The target was an anti-sigma factor antagonist.

Target sequence: MDEWRLNKETVRMELNVERDGGTVVVGAGERIDGTNAREFQSALEDAIEETDRAVILDLADLTYISSAGLRAILMTARSLRRQDAALAVCSLTDSVREVFEISGFNQIIPVHSSRDDAVNALNG

Starting binder: DDEDEERESKAFALLMIAILKPFIEEVWEAMQKERKEDDDDEEVDDRIDKLIDELIEMLDELLELLED

Folding the sequences together gives this model.
Amino acid sequence: MDEWRLNKETVRMELNVERDGGTVVVGAGERIDGTNAREFQSALEDAIEETDRAVILDLADLTYISSAGLRAILMTARSLRRQDAALAVCSLTDSVREVFEISGFNQIIPVHSSRDDAVNALNG
Amino acid sequence: DDEDEERESKAFALLMIAILKPFIEEVWEAMQKERKEDDDDEEVDDRIDKLIDELIEMLDELLELLED
């Protein structure tokens, strides 16, 4: 029943989660900003299991991300690092890719053109 | 006069970018050392949290400046 997912009146951010062995691919919505970055981080953490070794953020639908959204990604990378797992992103739109490049996030979080490229690099 | 303000804003953004990139690598390196807290973790957690806060504040200023 989908109504239970309201979490006592809290609106959940929708994330698509696909798991294949120790790799999980998580798709995000079209906008992450200060109003929903906490929900994004919480939903991402809920999607990740302690046995996951690779997490791929598929951001093909994401057209805007604020510093609060970047914080959520950084905190997720930190958490994954502590469990010996890696985080990568893929399919960045032009606007979000520019944010990653300007901020330097692409220096620490691998960015791939496609989901397949990200999976291959992490299996590699 | 107003040309100077626009040029100053662009120069400031370029300076922030030049500072931010090596700083994000320092933060990332600190986070890598954090993964094995065999000792006490209270000091390490506070230090990493502060570094992350400083990084995000710089990012927020940079992105806001560039959106204008």

All outcomes below are predictions drawn from modelled target–binder complexes, and neither structures nor binding were measured.

I48D+I52T+L59M was predicted to diminish binding severely. In the starting design, Ile48, Ile52 and Leu59 lined the binder's second helix, resting respectively against target Arg78, Leu74 and Met75, and Ser103 and Phe105. The mutant had no reliable placement, possibly because two greasy side chains had become polar.

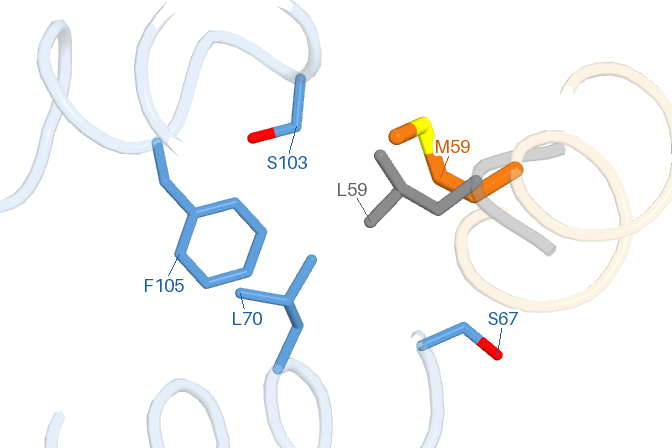
L59M overlaid on the parent's pose near target Ser103 and Phe105, with the old side chain gray, the new one orange and target residues blue. These views use one predicted model apiece and draw its polar contacts as dashes; the discussion ignores those that don't recur across predictions.

With I17S+L20I+D53N+L59I, the modelled interface deteriorated. The binder sat differently: in its first helix, Ser17 hydrogen-bonded to the backbone of target Ile102, and Ile20 lost the leucine's contact with Ser103. Ile59 lay against target Arg71 and Phe105. Asn53 traded a salt bridge with Arg71 for a hydrogen bond to Arg78, so the missing charge may have loosened an anchor.

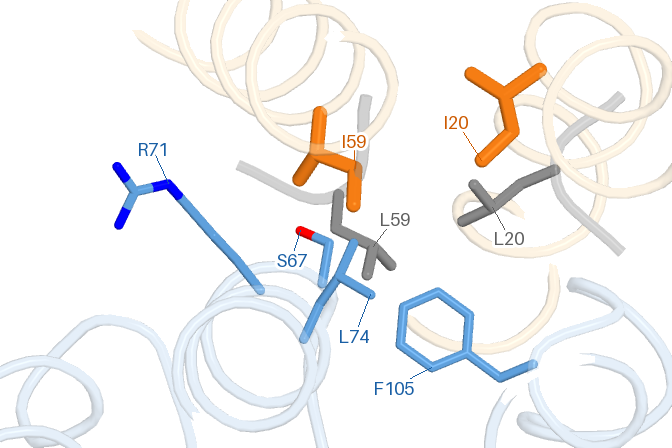
L59I and L20I with target Ser67, Arg71, Leu74 and Phe105, the old binder overlaid on the new pose.

S9K+I24L+R35A, all in the first helix, was expected to help, and this mutant became the parent. Position 9 stayed off the target, and Leu24 covered target Gly104, Phe105 and Ile108 as isoleucine had. Binder Arg35 had sat close to the similarly charged target Arg81, whereas Ala35 nestled against Arg81 and Arg82. Relief of that repulsion was the likeliest explanation, though it was not tested alone.

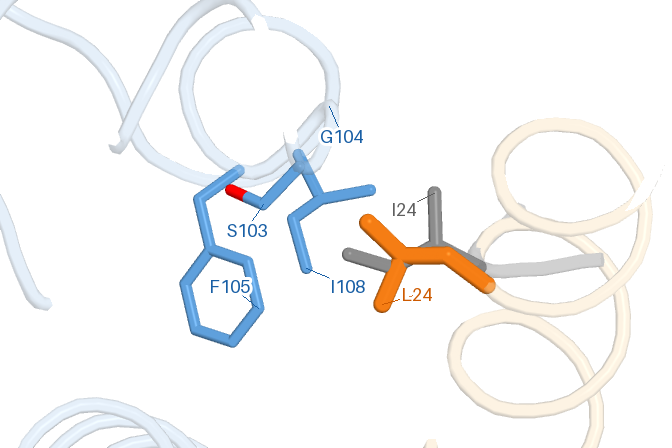
I24L beside target Gly104, Phe105 and Ile108.

The M31F+D53E+M58N mutant was less likely to bind, by the model. Phe31, in the first helix, kept methionine's contacts with target Leu74 and Arg78, Glu53 kept the bridge to Arg71, and position 58 remained outside the interface. Binder Leu20 came off target Ser103, but the contacts offered little other explanation.

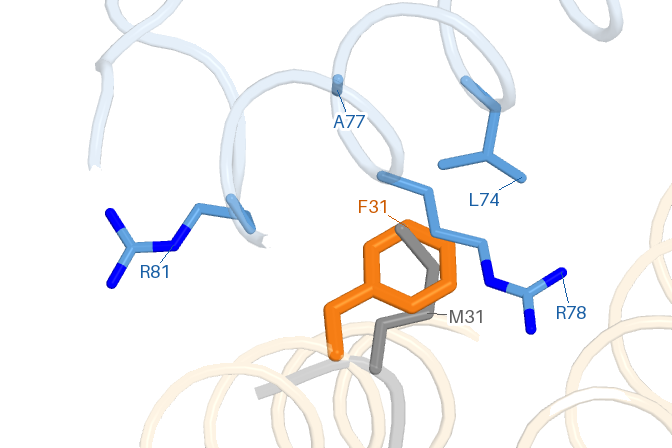
M31F near target Leu74 and Arg78.

L24A+Q32Y+E34Y+I48E was predicted to be very harmful. Ala24 reached only target Ile108, leaving Gly104 and Phe105. Further along the first helix, Tyr32 leaned on target Arg81, but Tyr34 forfeited glutamate's salt bridges to Arg78 and Arg82. Glu48 paired with both arginines, while binder Asp45 lost its bridge to Arg78. The new pairs apparently could not offset the lost packing and bridges.

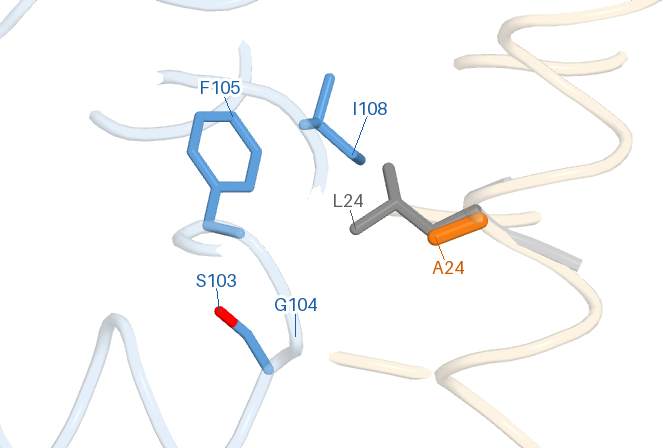
L24A beside target Gly104, Phe105 and Ile108.

M31F+I56F+L63F+L65V left predicted binding about the same, and the parent was kept. Phe31 retained the same partners, and position 65 made no lasting contact. In the second helix, Phe56 added target Leu70, Leu74 and Phe105 to Ser67 and Arg71, and Phe63 added Leu70. However, binder Ile52, Leu59 and Asp60 stopped packing against target Leu74, Phe105 and Ser67, respectively. The rings seemed to displace their neighbours' contacts as they gained their own.

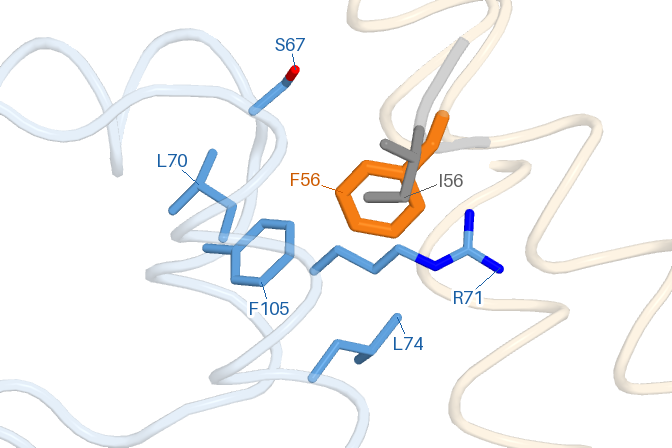
I56F among target Ser67, Leu70, Arg71, Leu74 and Phe105.

For I48K+L59A+L62A, the modelled interface deteriorated drastically, with no dependable pose. Lysine put a positive charge where Ile48 had met target Arg78. The alanines shortened second-helix leucines that had covered target Ile102, Ser103 and Phe105. Repulsion and lost hydrophobic contact could both have contributed.

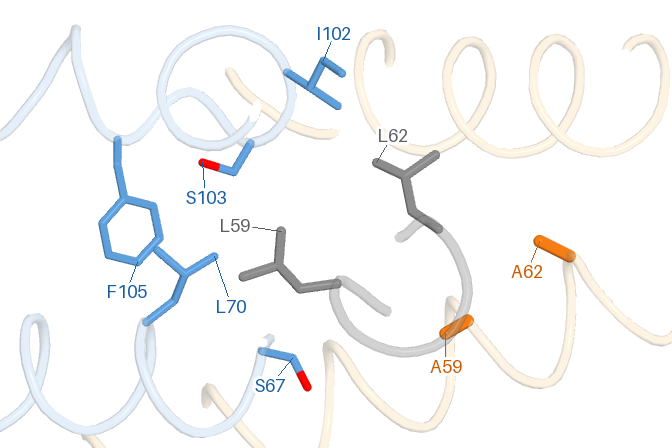
L59A and L62A overlaid on the parent's pose near target Ile102, Ser103 and Phe105.

I48E+L59I+L63A was expected to hurt badly. The model could not place this mutant with confidence. Binder Leu63 had lain against target Ser67 and Val99, which alanine would struggle to reach. Glu48 complemented the charge of target Arg78, but may have been a poor substitute for isoleucine's nonpolar packing.

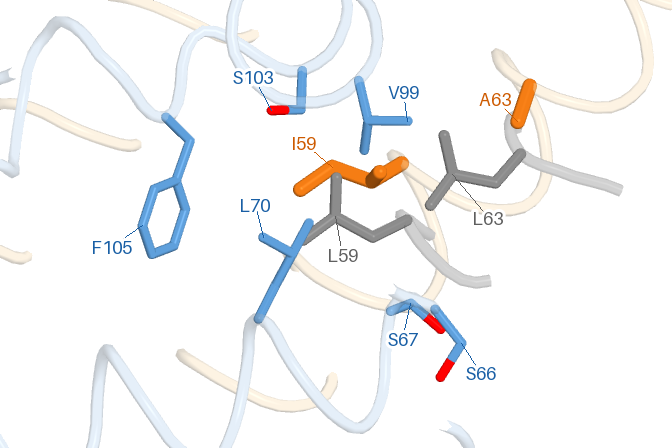
L59I and L63A near target Ser67, Val99, Ser103 and Phe105.

By the model, L24P+D45N+I56V+E67M was far less likely to bind. No convincing complex emerged. Proline replaced a leucine that had covered target Gly104, Phe105 and Ile108, and probably disrupted the first helix. In the second, Asn45 removed a charge paired with target Arg78 and Arg82, and Val56 offered less bulk to Ser67 and Arg71. Binder Glu67, in a loop, had only grazed target Tyr64.

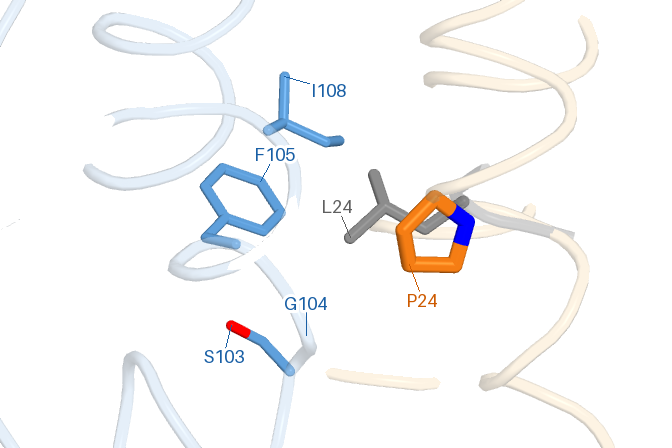
L24P beside target Gly104, Phe105 and Ile108.

K21E+E25R+L55Q was predicted to diminish binding. Lys21, in the first helix, had hydrogen-bonded to the backbone of target Glu101 and touched Gly104. Glutamate, which cannot donate that bond, made no lasting contact. Arg25 lost a faint contact with target Gln107, and position 55 brushed Ser103 instead of Leu74. Binder Leu20 and Leu59 also left target Ser103 and Phe105, respectively.

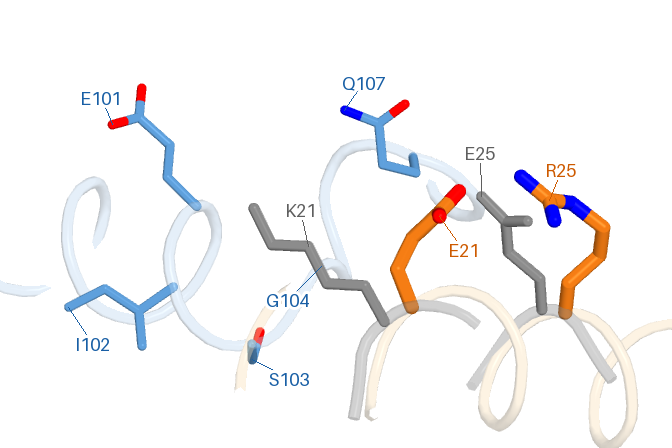
K21E and E25R near target Glu101, Gly104 and Gln107.

M31Q+I48V+L66P was predicted to be highly harmful. Its pose was too uncertain to read. Glutamine made the contact with target Leu74 and Arg78 more polar, valine trimmed the one with Arg78, and proline replaced the leucine resting on Ile102, perhaps fraying the end of the second helix.

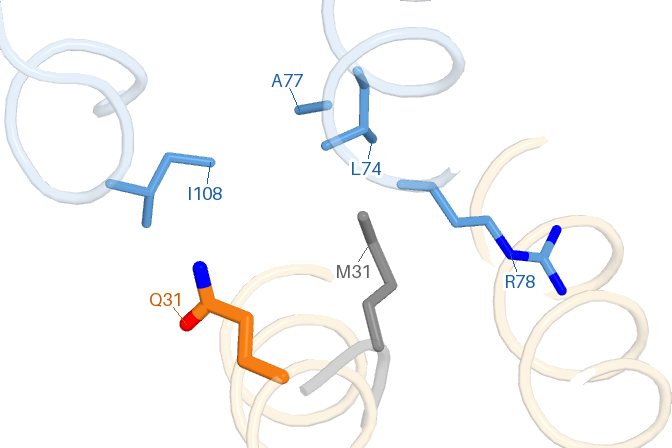
M31Q overlaid on the parent's pose near target Leu74 and Arg78.

With I17Q+M31F+Q32E+L59I, the modelled interface improved, making this the new parent. Gln17 replaced packing on target Ile102 with a hydrogen bond to its backbone, and Glu32 turned a glancing contact with Arg81 into a salt bridge. Phe31 and Ile59 kept their predecessors' partners. Binder Lys21 moved from the target's Glu101 backbone to Gln107, and Leu63 from Ser67 to Ile102. The new polar pairings plausibly drove the gain, though neither was isolated.

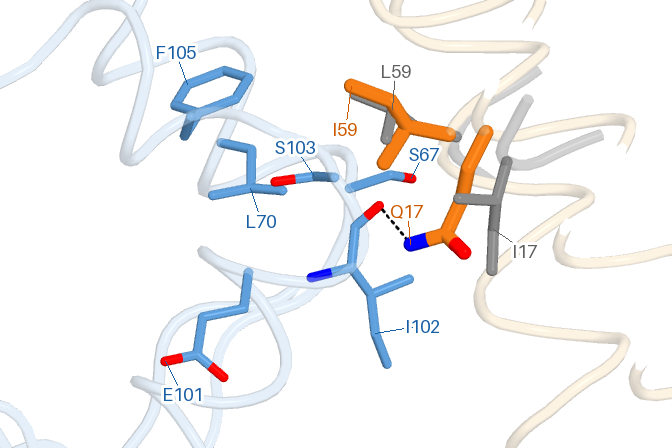
L59I and I17Q near target Ile102, Ser103 and Phe105.

K21G+I56F+E61A was expected to hurt. Gly21 gave up the contact with target Gln107 and may have weakened the helix, while position 61 stayed clear of the target. Phe56 again reached target Leu70, Leu74 and Phe105. Binder Leu63 regained target Ser67, but Asp60 again stopped packing against it.

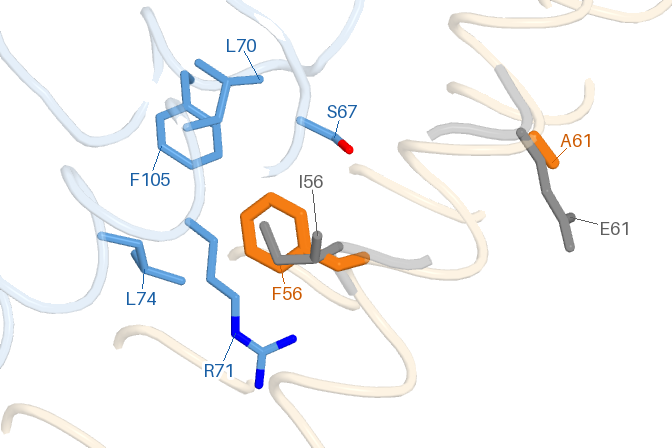
I56F among target Ser67, Leu70, Arg71, Leu74 and Phe105.

The model rated L20I+K21H+E32T+L62H less likely to bind. His21 hydrogen-bonded to target Gln107 and the backbones of Glu101, Ile102 and Gly104, and Ile20 stayed on Ser103. However, Thr32 reduced the salt bridge with target Arg81 to a hydrogen bond, and His62 left Ile102. Binder Gln17 also lost its backbone bond, and Ile59 lost target Phe105. Together, these losses seemed to outweigh the histidine's new bonds.

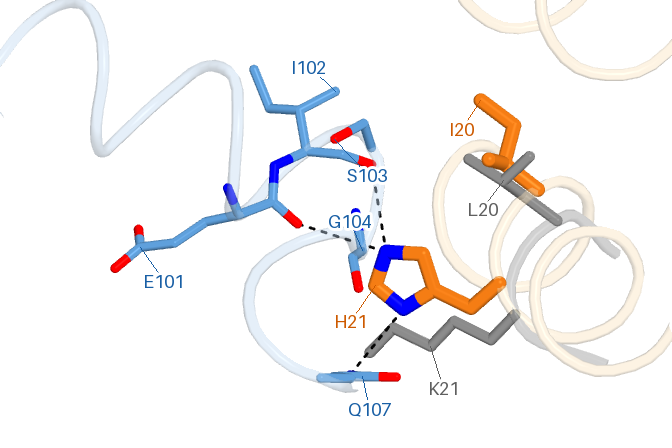
K21H and L20I near target Glu101, Ile102, Gly104 and Gln107.

L20I+K21R+D45S was predicted to boost binding, and it replaced the parent. Arg21 kept lysine's packing against target Gln107, added a backbone hydrogen bond with it, and restored the bond to the Glu101 backbone. Ile20 only skimmed target Ser103, and Ser45 exchanged salt bridges with Arg78 and Arg82 for a hydrogen bond to Arg78. Arginine's long reach and multiple donors made it the most plausible source of the gain.

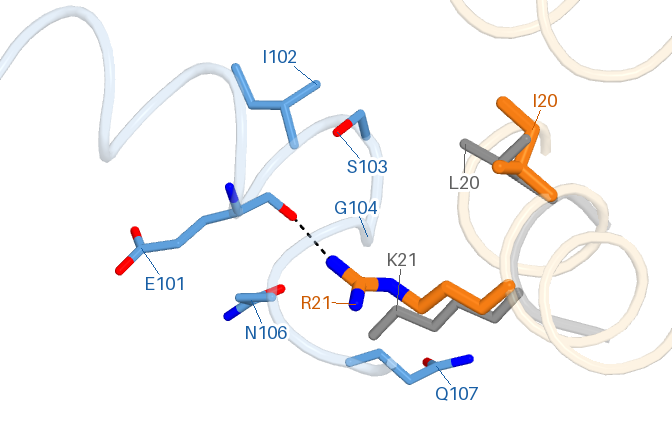
K21R and L20I near target Glu101, Ser103 and Gln107.

With R7P+S45I+I56F, the modelled interface deteriorated. Position 7 did not touch the target, though proline could have disturbed the first helix. Ile45 could not keep serine's hydrogen bond and hardly met target Arg78. Phe56 spread out as before, while binder Glu34, Ile59 and Asp60 lost packing against target Arg82, Phe105 and Ser67, respectively.

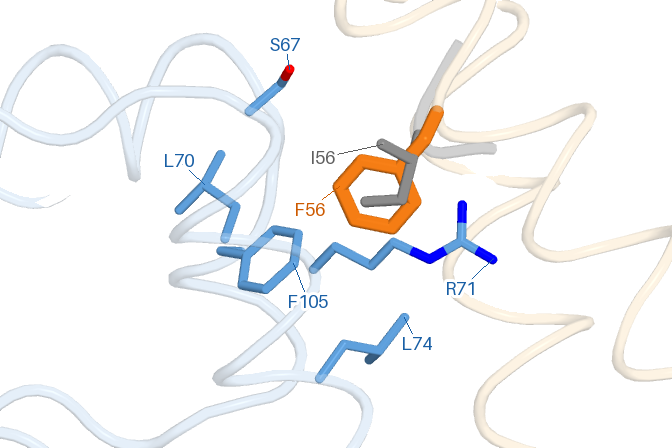
I56F among target Ser67, Leu70, Arg71, Leu74 and Phe105.

F31M+D49A+I59Y+D60P was predicted to diminish binding sharply. The mutant found no trustworthy pose. Methionine had already worked at position 31, so the second-helix mutations were more suspect. Ala49 removed a salt bridge to target Arg78, Tyr59 may have crowded Ser103 and Phe105, and Pro60 put a helix breaker where aspartate had hydrogen-bonded to Ser67.

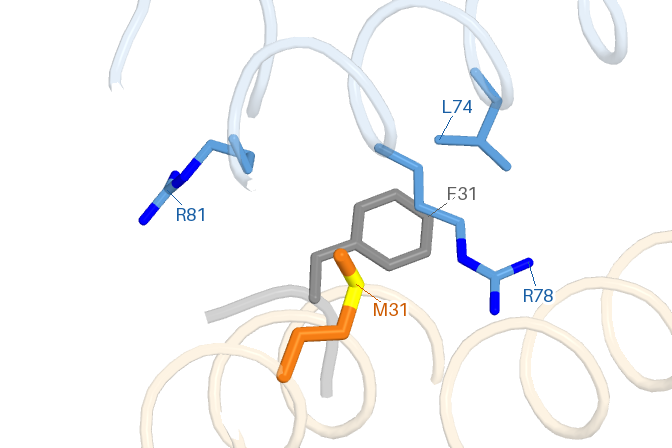
F31M overlaid on the parent's pose near target Leu74, Arg78 and Arg81.

The best design overall was the L20I+K21R+D45S mutant, which carried S9K+I17Q+L20I+K21R+I24L+M31F+Q32E+R35A+D45S+L59I relative to the start. It was predicted to bind far better than the starting binder, with a confidently modelled interface.

Final binder: DDEDEEREKKAFALLMQAIIRPFLEEVWEAFEKEAKEDDDDEEVSDRIDKLIDELIEMIDELLELLED

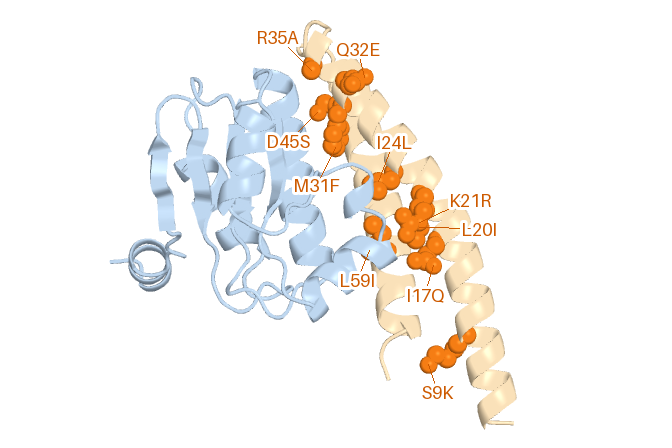
The final complex, with the target pale blue, the binder pale orange and side chains that differ from the start as orange spheres.

Although mutations were only tested in groups, the predictions favored a hydrophobic binder face edged with polar partners. Binder Leu24 and Ile59 covered the region around target Phe105, Phe31 and Ile52 met Leu74, and Leu62, Leu63 and Leu66 gathered on Ile102. Binder Ile56 lay against target Ser67 and Arg71, and Trp28, never mutated, against Ala77, Arg81 and Ile108. Every mutant that replaced binder Ile48, which rested on target Arg78, fared far worse.

Around the target's arginines, the model favored acidic or small side chains: binder Asp53 for Arg71, Glu34 and Asp49 for Arg78 (Glu34 also for Arg82), and Glu32 for Arg81, with alanine at 35 and serine acceptable at 45. Hydrogen-bond donors, binder Gln17 and Arg21, suited the target backbone at Ile102 and Glu101, and Asp60 paired with target Ser67. The predictions argued against positive charge facing those arginines, prolines within the helices, and small or polar replacements for the central hydrophobic residues. Extra bulk was no sure gain either, since Phe56 always touched more of the target yet never appeared in an improved mutant.